# Exploring a minibinder's interface with Vibrio FliT

Target, flagellar protein FliT from Vibrio: MKNELIEISDIDQLITQELEKVDFNAEEIQRLVDIREQLLQNLLTIVESNPSVKQEAEWQDLLIRTKRIVELMQNETTNVGKELHKFRYGQRSLQQYKKFI

Starting binder, 92 residues: MREEFKKFLQELIKLMEEDEDNEVFKELIEILKEVIKNPGIDRKEVFKKLFKILSKLDPNSIEAKVVKMIIVLLDAMLLYDRLIEQEEKEKQ

Modelled complex:
């Protein structure tokens, strides 16, 4: 349970490091995601039988870290979307302007 | 899936739809729509599709950057949904 939380954190770090590579190995990412999914399944089973795990600092860290990653990625995706929209709008404005909201 | 996440994914779809000729974005949009529509979707199948798209792209392209960001975003959103669902189950 605490071991699973630490292992999930380690796997998340490995996934992030691999995704930052220009030429990341998609099969490695898929393998890491599969391992993390198995750890998560074990963790959730343990949590159902022993809810006190949710009081552990490592559980709270997982929640906080995951939400922060969501927020960071939402911001980054929005920024890239704005850049793409601005760039593509200038190239295709006559055809697409009525879809521009 | 949390409503706030669905709303964000819908806004992302709208942004990608503005580029009507981008075949990569068309594929991404269909995947995102399926994720929004089917909350019980097999996350391994979703990632398999995304990695397949990514494998065909120039790693330095803007499309590859967008796919990588969507992979990380969806992974985090789906994980957070499961964790919060467990928290909410306990309150009940």
């Amino acid at each position: 349970m605490k071991n699973e939380l630490i292992e999930i954190s380690d796997i998340d770090q490995l996934i992030t490091q691999e995704l930052e590579k220009v030429d990341f190995n998609a099969e490695e990412i898929q393998r890491l995601v599969d391992i993390r999914e198995q750890l998560l399944q074990n963790l959730l089973t343990i949590v159902e039988s022993n809810p006190s795990v949710k009081q552990e600092a490592e559980w709270q860290d997982l929640l906080i870290r995951t939400k922060r990653i969501v927020e960071l990625m939402q911001n980054e995706t929005t920024n890239v979307g704005k850049e793409l929209h601005k760039f593509r709008y200038g190239q295709r404005s006559l055809q697409q302007y009525k879809k521009f909201i | 899936m949390r409503e706030e996440f669905k709303k964000f994914l819908q806004e992302l779809i709208k942004l990608m739809e503005e580029d009507e000729d981008n075949e990569v974005f068309k594929e991404l949009i269909e995947i995102l729509k399926e994720v929004i529509k089917n909350p019980g979707i097999d996350r391994k199948e979703v990632f398999k599709k995304l990695f397949k798209i990514l494998s065909k792209l120039d790693p330095n392209s803007i499309e590859a950057k967008v796919v990588k960001m969507i992979i990380v975003l969806l992974d985090a959103m789906l994980l957070y949904d499961r964790l919060i669902e467990q928290e909410e189950k306990e309150k009940q």

The site spans several target helices, with hydrophobic residues such as L40, W59 and M73 beside charged ones such as R36 and E37. Binder helix 4 makes most of the contacts, supported by helices 1 and 3. All structures and outcomes here are predicted rather than measured.

Each variant changes the working design, the best binder so far.

## The rim and helix 4

Q: What do E4N and D19E do to the starting design?

A: Predicted binding stays about the same, so neither is kept. On helix 1, position 4 loses only a glancing contact with target K67. Binder loop residue E19, longer but still acidic, preserves the salt bridge to target R88 and also reaches L84.

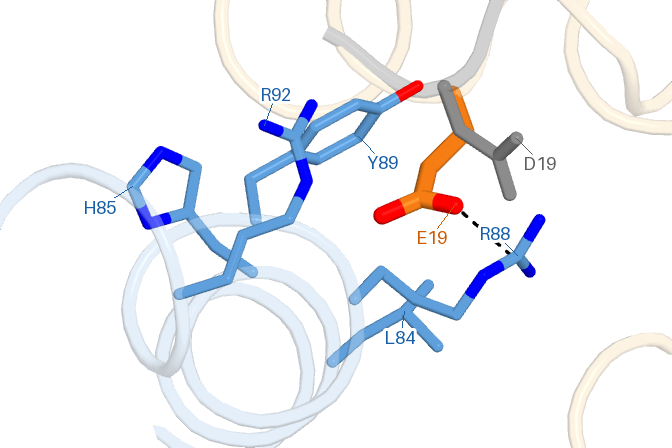
D19E near target L84 and R88, with the old side chain gray, the new one orange and target residues blue. Each close-up shows one of several predicted models, with close polar atoms joined by dashes; a bond that most other predictions lack is treated as absent in the text.

Q: How do V72T and Q86K, both on helix 4, fare?

A: The variant underperforms in silico and is dropped. The more polar binder T72 keeps target M73 but loses L19. Binder K86 trades contacts with target V47 and K54 for L44 and a salt bridge to E48. Neither change can be blamed alone.

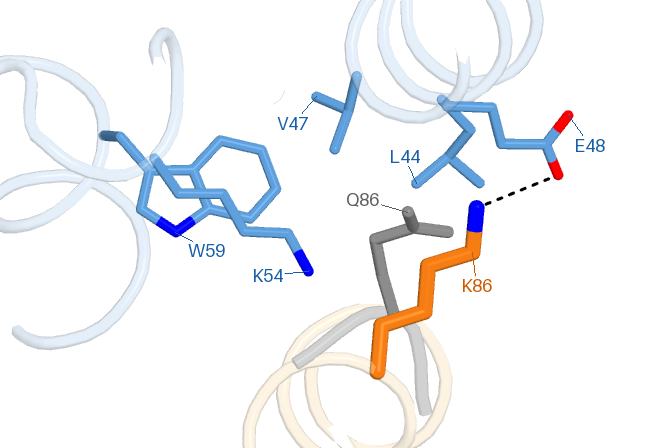
Q86K among target L44, V47, E48 and K54.

Q: What if Q86K comes with V66T, also on helix 4?

A: This variant is expected to be a stronger binder and becomes the working design. The binder shifts position: its T66 grazes target V80 and L84, and its K86 only brushes target L44. Binder R43 leaves both like-charged target R36 and salt-bridge partner E37. The overall repositioning may matter more than either new side chain's contacts.

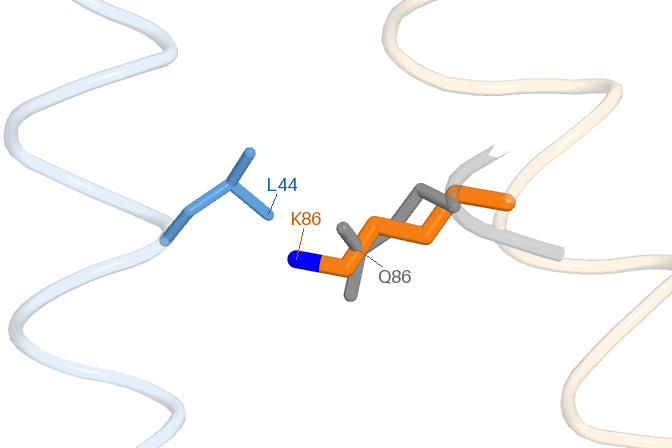
Q86K near target L44, with the old binder overlaid on the new pose.

## Around target M73

Q: What follows from L15A on helix 1 and D75A on helix 4?

A: Computed performance is similar, and both are left behind. Binder L15 only skims target G81, L84 and H85, so alanine has little to lose. Position 75 gives up target Q30 and V33 but retains M73.

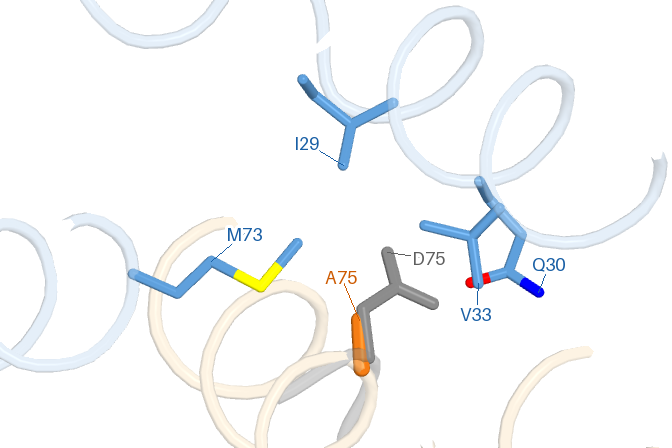
D75A beside target Q30, V33 and M73.

Q: And D75A alone?

A: It roughly matches the working design in silico and is not kept. Again target Q30 and V33 drop away while M73 remains, suggesting that the aspartate's charge brings little net benefit.

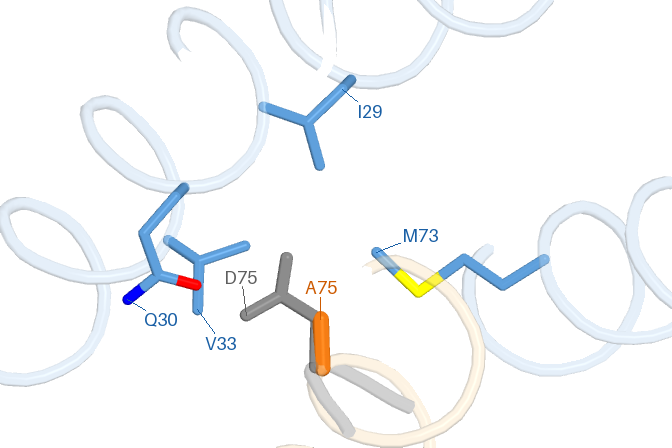
D75A with target I29, Q30, V33 and M73.

Q: What happens when V72T is paired with L78V on helix 4?

A: The pair outperforms in silico, and both carry forward. Binder position 72 still meets target F24 and M73, and position 78 still meets target E37. Nearby, binder L79 gains target I69, perhaps reflecting a closer fit. V72T has now appeared in both a loss and a gain, so the accompanying changes seem to matter.

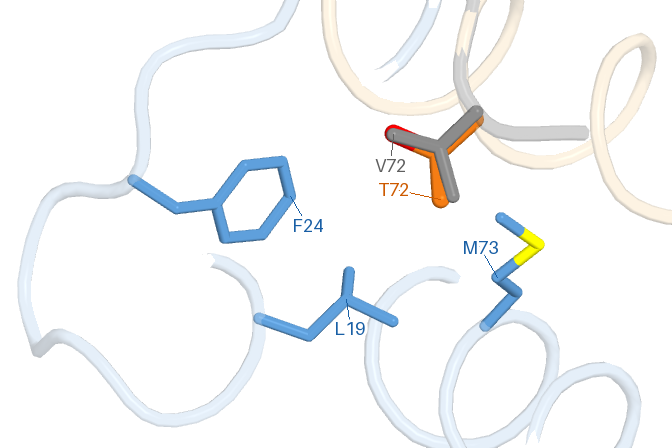
V72T near target L19, F24 and M73.

Q: What about L54Y on helix 3 with M69A on helix 4?

A: A stronger binder is expected, and both join the working design. Position 54 makes no lasting contact either way. Binder A69 keeps target V80 but no longer packs against T77, while helix 1 gains target Q74, T77 and G81. Removing the bulky methionine may let that helix settle closer, though its effect is not isolated.

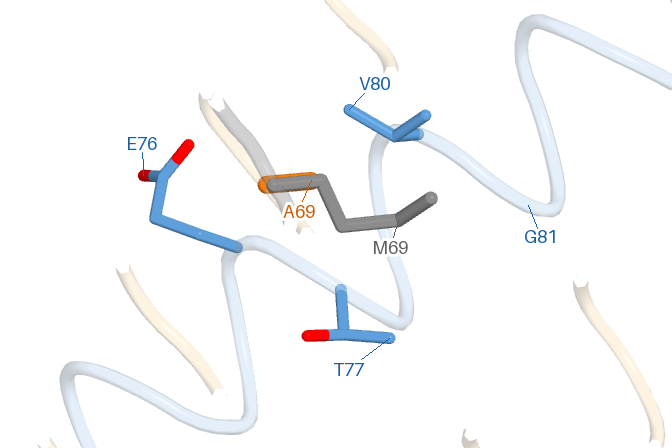
M69A facing target E76, T77, V80 and G81.

## Late helix 4 and the supporting helices

Q: How does helix 4 respond to V78H and L83W?

A: This variant is expected to be a weaker binder and is discarded. Binder H78 adds a hydrogen bond to target E37, but binder W83 loses target T66 while retaining L40, W59, L62 and L63. Binder E90 also loses its salt bridge to target K54. Either larger ring could be disturbing this end of the helix.

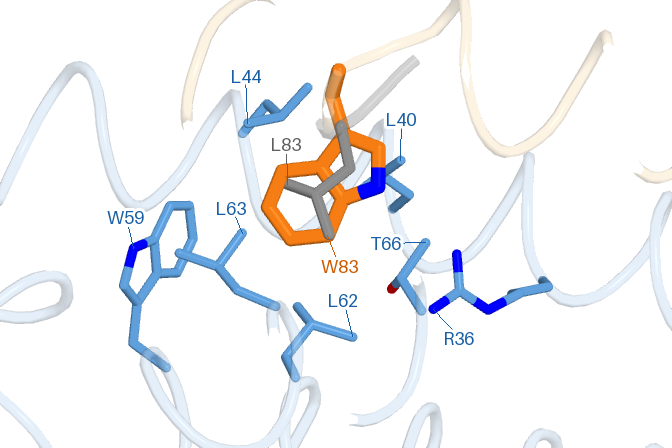
L83W among target L40, W59, L62, L63 and T66.

Q: Does K14L on helix 1 make a difference?

A: Predicted binding hardly moves, so lysine stays. Neither side chain has a steady partner on the target, which probably leaves the added hydrophobic surface unused.

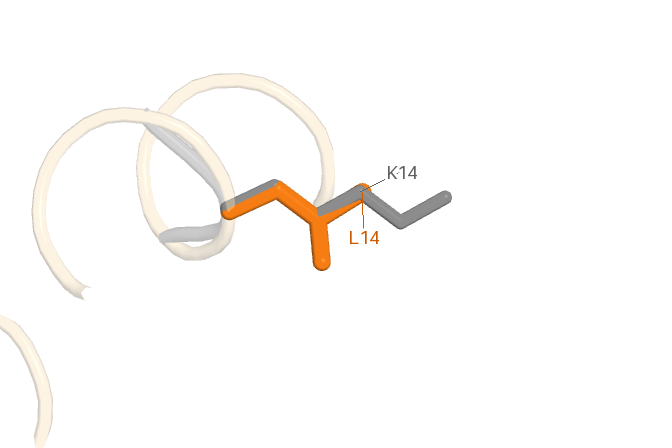
K14L, with no target residue close enough to draw.

Q: What comes of L79A and I84V on helix 4?

A: The variant underperforms badly in silico and is dropped. Beforehand, binder L79 rests against target R36, I69 and M73, and binder I84 against target T66 and K67. The variant cannot be placed reliably, so its contacts are unknown. Lost hydrophobic packing is a plausible cause, but the two truncations cannot be separated.

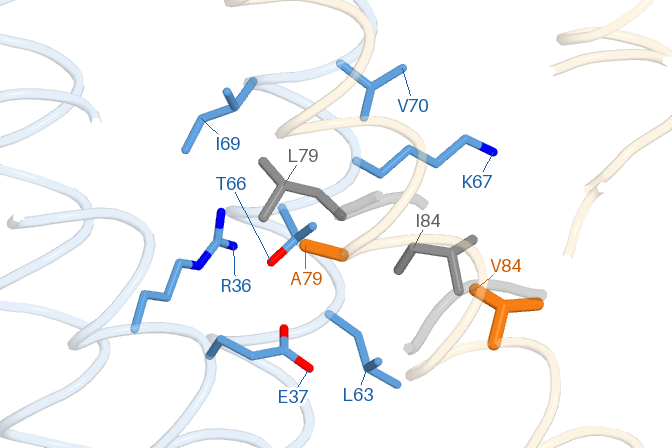
L79A and I84V near target R36, T66, K67 and I69.

Q: How do F5N on helix 1 and F47N on helix 3 compare?

A: They come out about level in silico and are not adopted. Binder F5 lies against target V70 and Q74, and binder F47 against target Q30; the asparagines merely graze Q74 and Q30, respectively. New contacts, including a hydrogen bond from binder D75 to target Q30, may compensate.

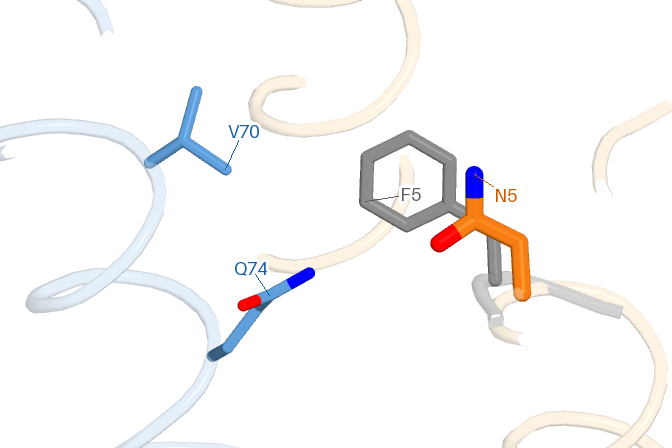
F5N beside target V70 and Q74.

Q: What if F47A accompanies K86A on helix 4?

A: Expected binding is much the same, and the working design stands. Binder A47 nearly lets go of target Q30, again suggesting that the ring is dispensable. Binder A86 meets target W59, whereas the lysine has no stable partner.

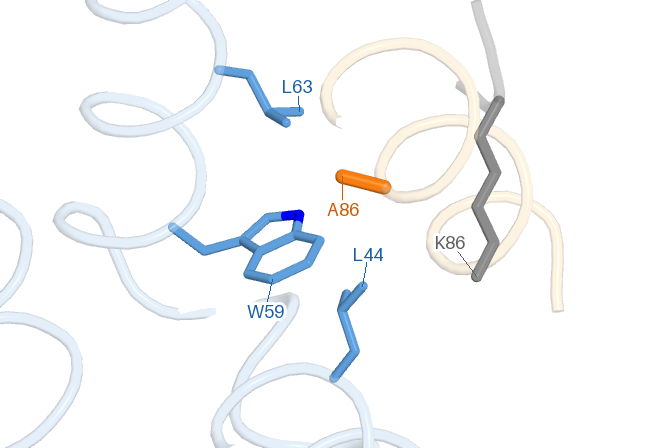
K86A near target L44, W59 and L63, with the old binder overlaid on the new pose.

Q: What does R82G do on helix 4?

A: It outperforms the working design in silico and is kept. Arginine lies against target E37, L40 and L44, forming a salt bridge with E37; glycine scarcely reaches them. Meanwhile, binder L79 gains target V33. Relief of crowding is possible, but the contacts do not readily explain the gain, especially as glycine usually destabilizes helices.

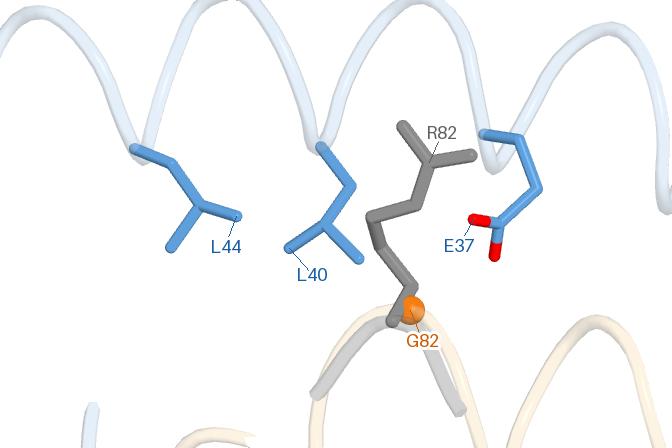
R82G opposite target E37, L40 and L44.

## Around target L84 and I69

Q: What do K14L and L15A do together on helix 1?

A: The computed result is essentially unchanged, so neither carries forward. Position 14 still lacks steady contact, and binder A15 loses target G81 but keeps L84. A large side chain seems optional here.

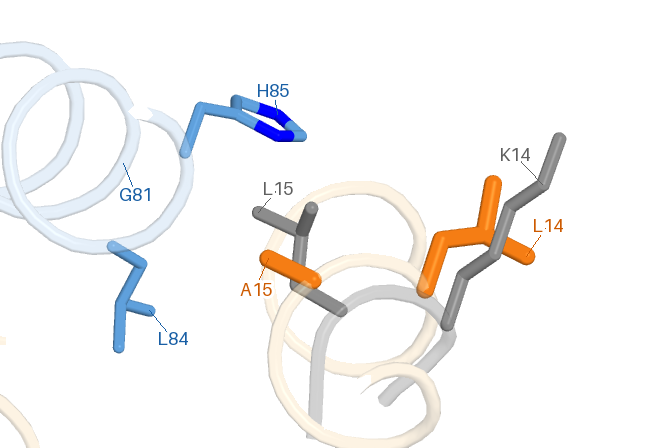
L15A and K14L with target G81, L84 and H85.

Q: How do I62L and L79D on helix 4 perform?

A: A weaker binder is expected, and the pair is set aside. Binder L62 preserves contact with target E83, L84 and F87. Binder D79 keeps target V33 but loses R36, I69 and M73. Burying a carboxylate against largely hydrophobic surface is costly, making L79D the likelier cause.

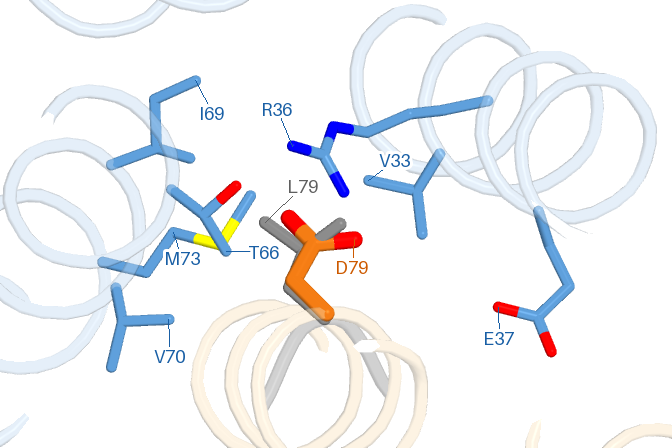
L79D among target V33, R36, I69 and M73.

Q: And I62L with N60D in the preceding loop?

A: This variant performs comparably in silico and is not retained. Position 60 has no lasting contact before or after, and binder L62 again keeps target E83, L84 and F87. That tolerance further implicates L79D in the previous variant.

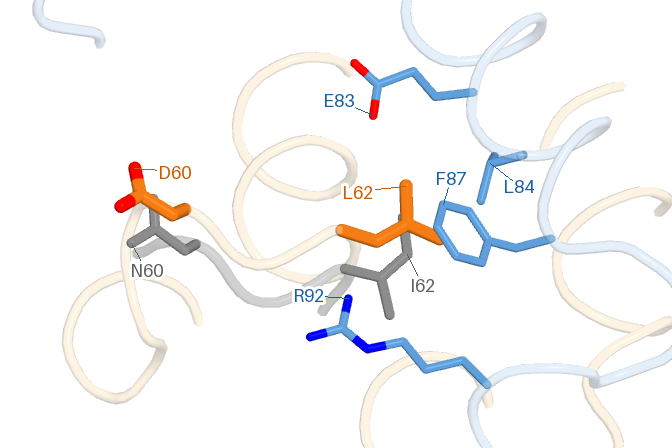
I62L and N60D with target E83, L84, F87 and R92.

## The whole interface

The best design carries L54Y, V66T, M69A, V72T, L78V, R82G and Q86K. It is expected to be a far stronger binder than the start, and its interface is predicted with confidence.

Final binder: MREEFKKFLQELIKLMEEDEDNEVFKELIEILKEVIKNPGIDRKEVFKKLFKIYSKLDPNSIEAKTVKAIITLLDAMVLYDGLIEKEEKEKQ

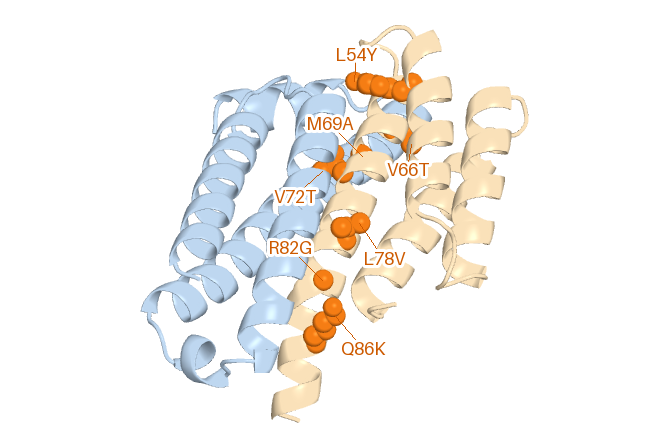
The final complex, with the target pale blue, the binder pale orange and side chains that differ from the start as orange spheres.

The predictions favor medium-sized hydrophobic side chains along helix 4: binder L79 against target V33, I69 and M73; binder L83 against target L40, W59, L62 and L63; and binder I84 against target T66 and K67. Binder K65, K68, E87 and E90 add salt bridges, though no variant changes those residues.

They also favor compact neighbors: glycine at binder position 82 and, on evidence from paired changes only, alanine at 69, threonine at 72 and valine at 78. Binder positions 5, 14, 15, 47, 62 and 75 tolerate the changes tried. The predictions argue against shrinking 79 and 84 together, enlarging 78 and 83 together, or placing an acidic side chain at 79.